# A nanobody meets an NTF2 family protein, swap by swap

The target is a nuclear transport factor 2 (NTF2) family protein from the bacterial family Paracoccaceae. The site in question spans strands, helices and nearby loops, and mixes hydrophobic side chains with polar and charged ones.

Target sequence: MECGEAMPEAFSEDVTWEQPATQPLSGKNALLEHLGSRPKPASITVLHAISHGKVGAANGEVTLAIGQTRRFCHVFEFTNTKANCISVIKSYS

Starting nanobody: QLQLVESGGGLVQAGGSMRLSCAASRNIFLYSVGWHRQAPGKQRELVAKIIIVFVMYADSVKGRFTISRDNTKNTVYLQMNSLKVEDTAVYYCWAVPLTGYPPYWGQGTQVTVSS

Co-folded model of the target and the binder:
């Protein structure tokens, strides 16, 4: 059974996350530990989101709990054209 | 355990609009969320989902449906516009931890679009 075919899933087992100025994270467990260690944002606003085939991109703003806002831009690659699971995240901000 | 409770379903005329809500029993920021639907005699199919900030729609609903979430209210929404008879189905909210296990499903809410 392929990732996300029977049940919704977010990430493939071999997912990678490339971020500016840091070493890429490799593997679902490493990625999830990293996400869990970060402060939760107060809000996320998605300004644009597009996809075609196995690739998607989204940009917007994140508001931190102390009121600061940050812009984000992520490119996503999926395991298949159904966009069930993310296999690559490339963050440009 | 995460609990999901859907609301907002019912009967609507074709061309009409309806908004579904899905209230989560706790914070869902680290979950992917979405909606599936199942028409009689058909398999459950994806309608829309949000992974972190990325939003995806089934081709059959693009431009008509909008998924959103409010993490401060732990709620997921599905705004359905320009409804067609073919949109008649039971709509299920779901949430899955970004780990991918275990998935949680709501009980489903019936949407019936009459001509």
């Amino acid at each position: 059974m392929e990732c996300g075919e029977a049940m919704p899933e977010a990430f493939s087992e071999d997912v990678t996350w490339e971020q500016p100025a840091t070493q890429p994270l490799s593997g679902k467990n490493a990625l999830l530990e990293h996400l869990g260690s970060r402060p939760k944002p107060a809000s996320i606003t998605v300004l644009h989101a597009i996809s075609h085939g196995k690739v998607g991109a989204a940009n917007g703003e994140v508001t931190l709990a102390i009121g600061q806002t940050r812009r984000f831009c992520h490119v996503f690659e999926f395991t298949n054209t159904k966009a069930n699971c993310i296999s690559v995240i490339k963050s440009y901000s | 355990q995460l609990q999901l409770v859907e609301s907002g379903g019912g009967l609507v005329q074709a061309g009409g609009s309806m908004r579904l809500s899905c209230a989560a029993s706790r914070n869902i920021f680290l979950y992917s969320v979405g909606w599936h639907r199942q028409a009689p005699g058909k398999q459950r199919e994806l309608v829309a989902k949000i992974i972190i900030v990325f939003v995806m729609y089934a081709d059959s609903v693009k431009g008509r449906f909008t998924i959103s979430r409010d993490n401060t209210k732990n709620t997921v929404y599905l705004q359905m516009n320009s409804l067609k008879v073919e949109d008649t189905a039971v709509y299920y909210c779901w949430a899955v931890p970004l780990t991918g296990y275990p998935p949680y499903w709501g009980q489903g809410t019936q949407v019936t679009v009459s001509s």

All structures and binding effects here are inferred by computation, not observed in experiments. Residues are numbered sequentially along each chain, not by an antibody scheme. Each variant is made from the best design so far and compared with it, beginning with a starting design that has no reliable pose on the target.

## Around the CDR loops

The first variant pairs K49N in CDR2 with T99D in CDR3, and it ranks lower. The swaps remove a positive charge and add a negative one, but neither design can be placed with confidence, so contacts offer no explanation.

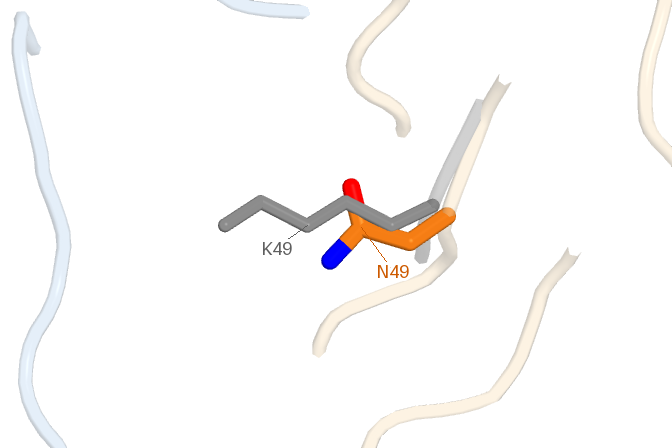
K49N, with the old binder laid onto the new pose, the old side chain gray and the new one orange; target residues, blue in other close-ups, are too distant to draw. These views use one predicted model apiece and draw its polar contacts as dashes; the discussion ignores those that don't recur across predictions.

W94A, at the base of CDR3, is expected to enhance affinity and is carried forward. The nanobody now takes a defined pose, although its Ala94 makes no lasting contact with the target. Any benefit is probably indirect, perhaps through how the loop sits in this particular design.

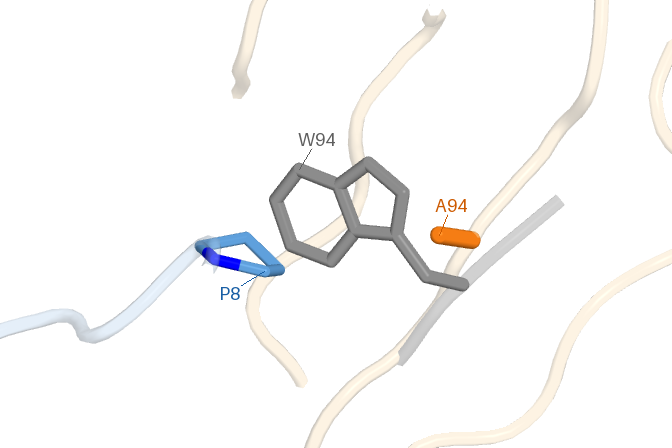
W94A beside the target's Pro8.

Combining S32P in CDR1 with L98M in CDR3 brings a large predicted loss. The binder's Ser32 had hydrogen-bonded to the backbone of the target's Pro8, while its Leu98 lay against the target's Phe11 and Leu32. Now the pose is uncertain. Proline cannot donate that hydrogen bond, and methionine is floppier than leucine, so either swap could be responsible.

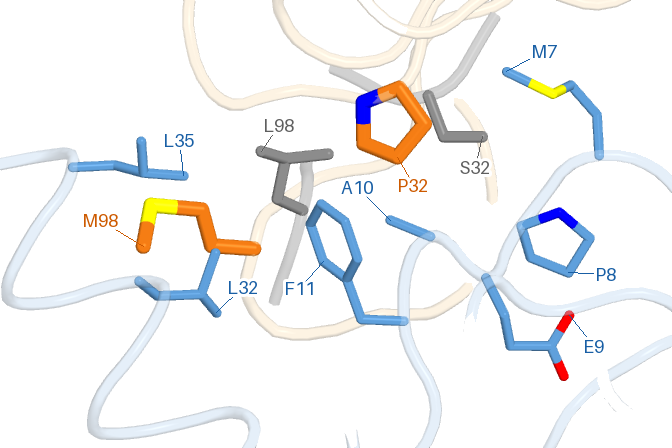
S32P and L98M, with target residues including Pro8, Phe11 and Leu32.

## CDR2 and the target's strands

With I51L in CDR2, the nanobody is predicted to bind worse. Its Ile51 nestles against the target's Ala10, Phe11 and Ile86, whereas the leucine version finds no dependable placement. The two side chains are the same size, which suggests that the position of the branch matters.

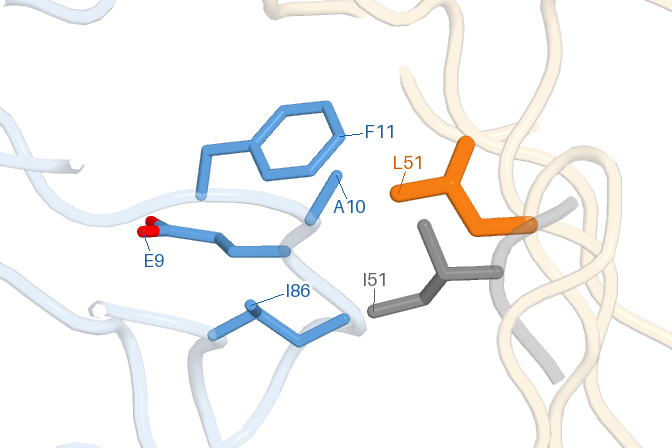
I51L near the target's Glu9, Ala10, Phe11 and Ile86.

V53I, in the same loop, is expected to hurt. The binder's Val53 touches the target's Ile44 and Phe72, and with one more carbon the pose becomes unclear. Extra hydrophobic bulk in this shape does not appear to suit the spot.

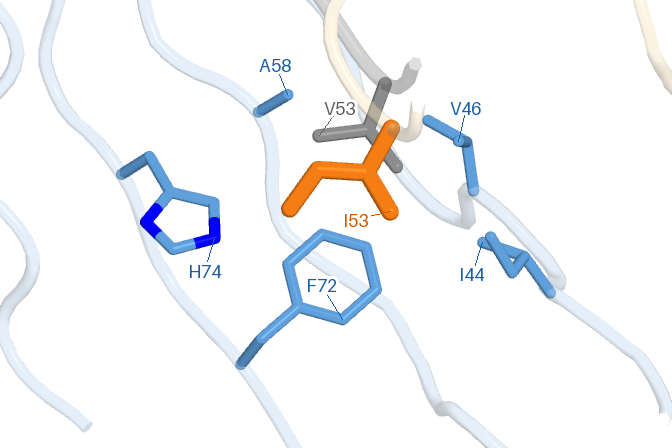
V53I with target residues including Ile44, Phe72 and His74.

The CDR2 swap V55P ranks far lower. Valine rests on the target's Ala49, and proline leaves no convincing pose. Proline restricts the backbone and removes its amide hydrogen, so it may distort this stretch of the loop.

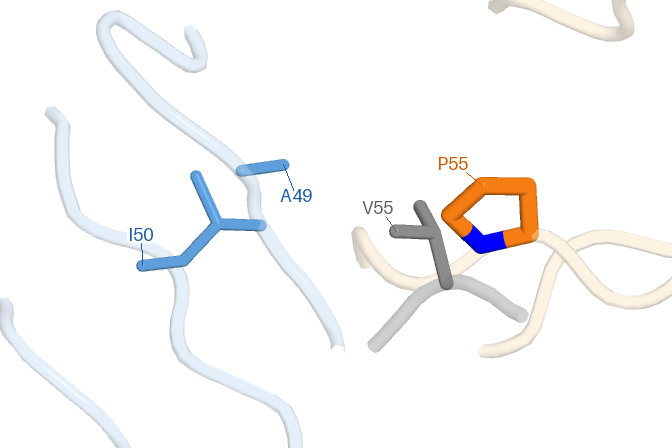
V55P beside the target's Ala49 and Ile50.

V53E is predicted to bind better and becomes the best design so far. The binder's Glu53 keeps valine's contacts with the target's Ile44 and Phe72 and reaches its Val62. It also forms a salt bridge with the target's Arg70 and a hydrogen bond to its His74. These polar partners, which isoleucine cannot satisfy, likely explain the gain.

Neighbors shift too: the binder's Phe54, Val55 and Tyr57 pick up the target's Phe11, Val46 and Ala49, respectively, while the binder's Phe29 leaves the target's Ile44.

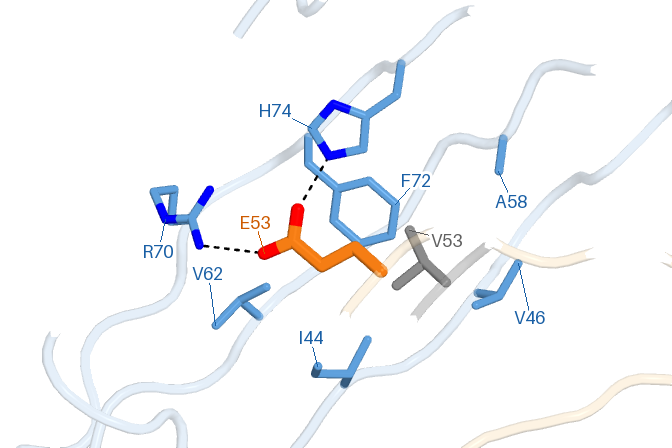
V53E among target residues including Ile44, Val62, Arg70, Phe72 and His74.

Next door, F54Y is expected to reduce affinity sharply. The binder's Phe54 sits in a largely hydrophobic pocket formed by the target's Phe11, Trp17, His74, Phe76, Ile86 and Ile89. Tyrosine loses touch with Phe11, Trp17 and Phe76. Its hydroxyl is plausibly costly to bury here and may displace the ring.

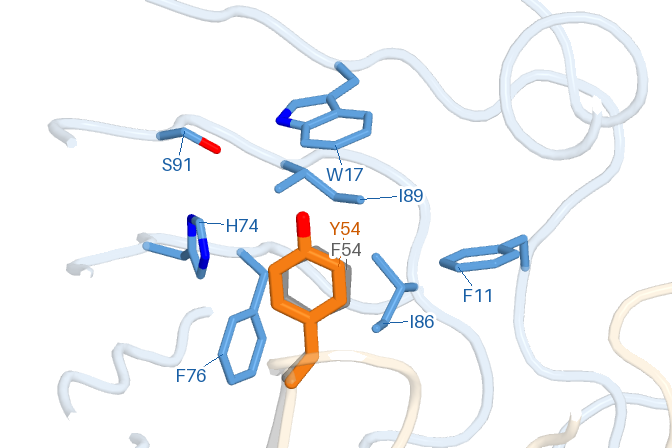
F54Y with target residues including Phe11, Trp17, His74 and Phe76.

Together, I52Y and M56F in CDR2 give a predicted gain, and both are kept. Where the binder's Ile52 touched only the target's Leu35, tyrosine also lies against the target's Trp17 and Arg38 and hydrogen-bonds to its Arg38 and Arg70. The binder's Phe56 retains methionine's contact with the target's Phe78 but not with Ala83, and the binder's Val55 slips off the target's Ala49. The tyrosine's new contacts are suggestive, but neither swap is tested alone.

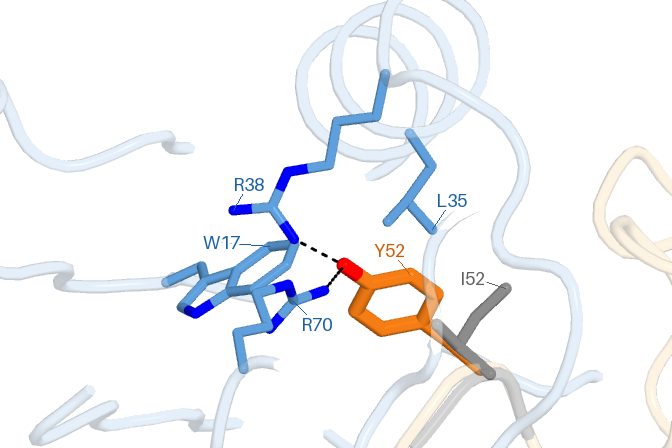
I52Y with the target's Trp17, Leu35, Arg38 and Arg70.

A variant carrying K49R and E53R, both in CDR2, is predicted to bind far worse. The binder's Arg49 trades lysine's hydrogen bond to the target's Asn84 backbone for one to its Pro8 backbone, and leans on its Met7 and Pro8. The binder's Arg53 keeps its hydrophobic neighbors but gives up glutamate's salt bridge and hydrogen bond, and puts a positive charge near the target's Arg38. The binder's Tyr52 also loses packing with that arginine and its bond to the target's Arg70. Charge repulsion is a likely contributor, though the swaps cannot be separated.

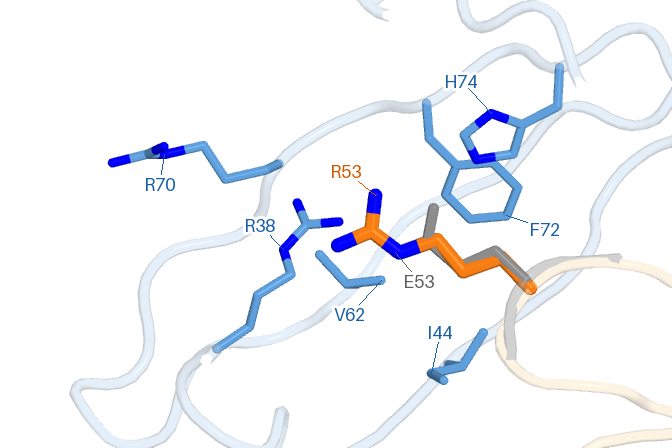
E53R among target residues including Arg38, Arg70 and His74.

E53S with F54Y ranks much lower. The binder's Ser53 still touches the target's Ile44 and Phe72 and hydrogen-bonds to its His74, but the Val62 contact and the Arg70 salt bridge are gone. The binder's Tyr54 misses the target's Trp17 and Phe76, and the binder's Tyr52 lets go of the target's Trp17 and Arg38. Since F54Y alone is already a large predicted loss, the cost of serine is unclear.

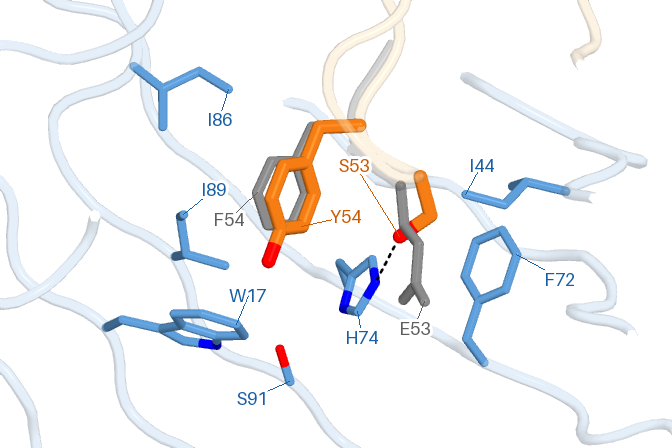
E53S and F54Y with target residues including Trp17, Ile44, Phe72 and His74.

F56Y leaves predicted binding about the same, so phenylalanine stays. Either ring meets the target's Phe78, and the added hydroxyl seems tolerated without finding a partner.

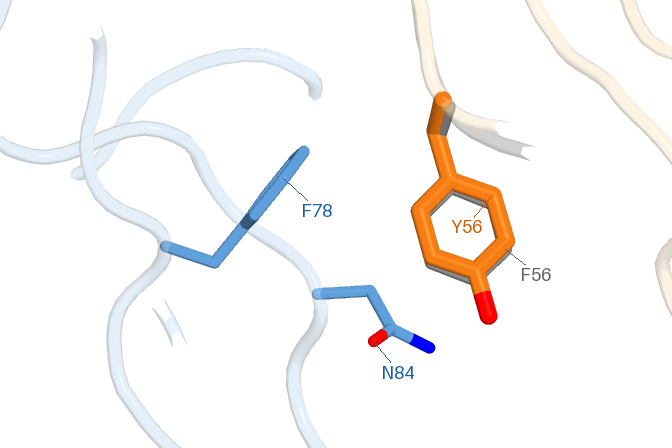
F56Y beside the target's Phe78 and Asn84.

## CDR3 and the CDR2 aromatics

Restoring tryptophan with A94W makes little difference to the ranking, and alanine is retained. By now the binder's Ala94 touches the target's Met7, while tryptophan touches its Pro8 instead. Alanine's earlier advantage thus appears to depend on context. Perhaps a better-anchored CDR2 makes this CDR3 position less important.

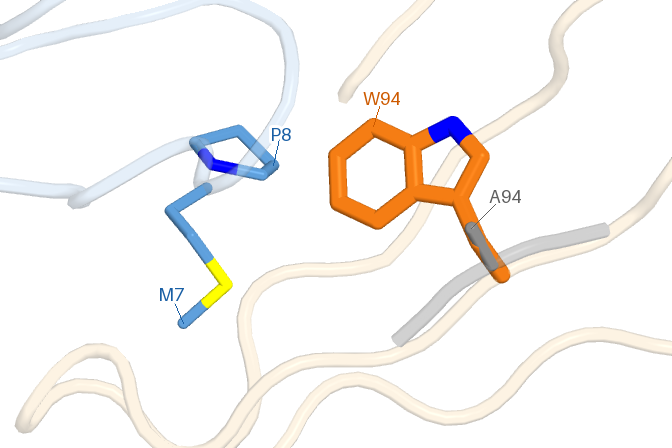
A94W next to the target's Met7 and Pro8.

Y57F, in CDR2, is expected to help and joins the best design so far. Both rings sit against the target's Ala49, so the local contact does not explain the gain. Elsewhere, the binder's Ile51 regains the target's Ile86, and the binder's Tyr101 reaches the target's Met1. Removing the hydroxyl may let the whole nanobody settle a little differently.

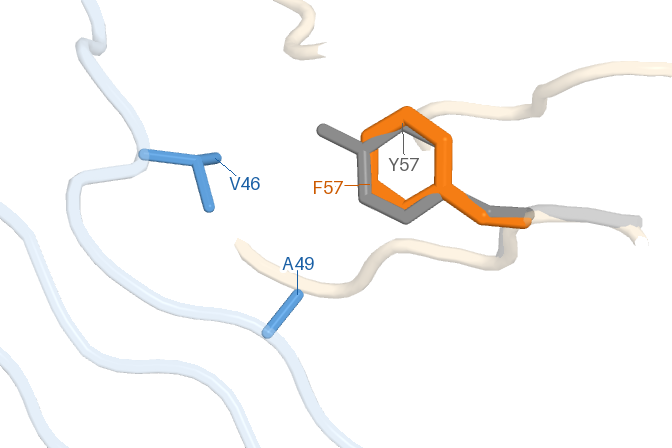
Y57F near the target's Val46 and Ala49.

The CDR3 swap V96G ranks about level and is not adopted. Glycine gives up valine's contact with the target's Met7, and the binder's Ile51 and Phe54 lose the target's Ile86 and Phe76, respectively. Meanwhile, the binder's Phe56, Asn71 and Leu98 gain the target's Asn84, Lys40 and Ala10, in that order. These shifts may roughly cancel.

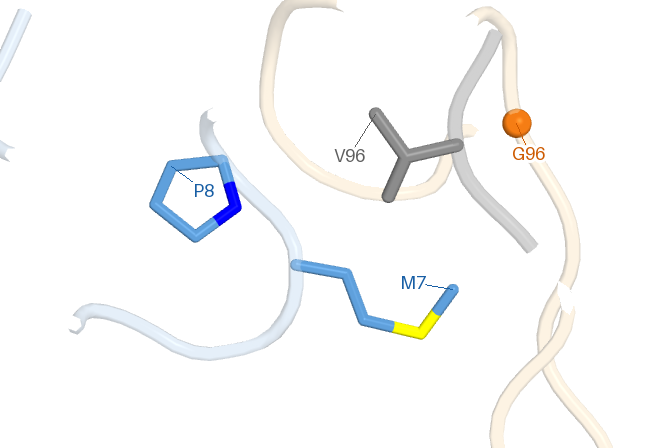
V96G beside the target's Met7 and Pro8.

Back in CDR2, F54M is predicted to bind about as well, and phenylalanine remains. Methionine reaches the same pocket residues except the target's Trp17. The binder's Ile51, Tyr52 and Tyr101 also lose packing against the target's Ala10, Arg38 and Met1, respectively. Set beside F54Y, this suggests that the pocket cares more about a nonpolar occupant than an aromatic one.

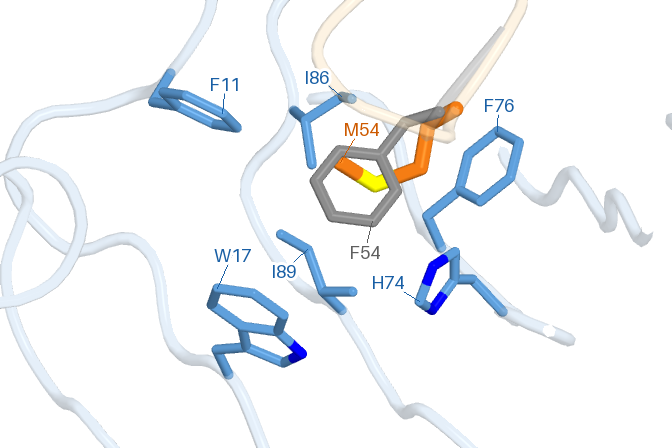
F54M with the target's Phe11, Trp17, His74, Phe76, Ile86 and Ile89.

## The interface as a whole

The best design overall is the Y57F variant, which carries I52Y, V53E, M56F, Y57F and W94A. It ranks far higher than the start, and its interface is predicted with confidence.

Final sequence: QLQLVESGGGLVQAGGSMRLSCAASRNIFLYSVGWHRQAPGKQRELVAKIIYEFVFFADSVKGRFTISRDNTKNTVYLQMNSLKVEDTAVYYCAAVPLTGYPPYWGQGTQVTVSS

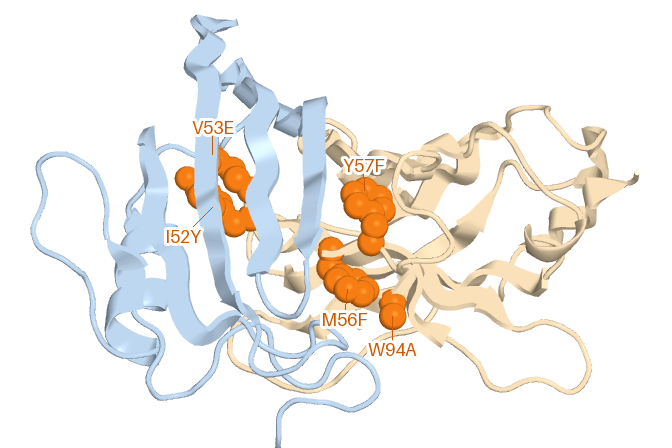
The whole final complex, with the target pale blue, the binder pale orange and side chains that differ from the start as orange spheres.

The predictions favor a binder anchored by CDR2. At position 53 they favor glutamate, which pairs with the target's Arg70 and His74, and at 54 a large nonpolar side chain, either phenylalanine or methionine. On either side, the binder does well with Ile51 and Val55, with Tyr52 reaching the target's arginines, with an aromatic ring at 56 and with phenylalanine at 57. Further out, the binder's Leu98 covers the target's Phe11 and Leu32, and framework residues Arg69 and Asn71 make backbone hydrogen bonds to the target's Ile44 and Ala42. With CDR2 in place, binder positions 94 and 96 look tolerant.

The predictions argue against tyrosine at binder position 54, proline at 55, leucine at 51 and isoleucine at 53. Arginine at 53 and proline at 32 also look risky, although each appears only alongside another swap. Overall, they favor keeping the pocket's occupant nonpolar and offering a negative charge to the arginine beside it.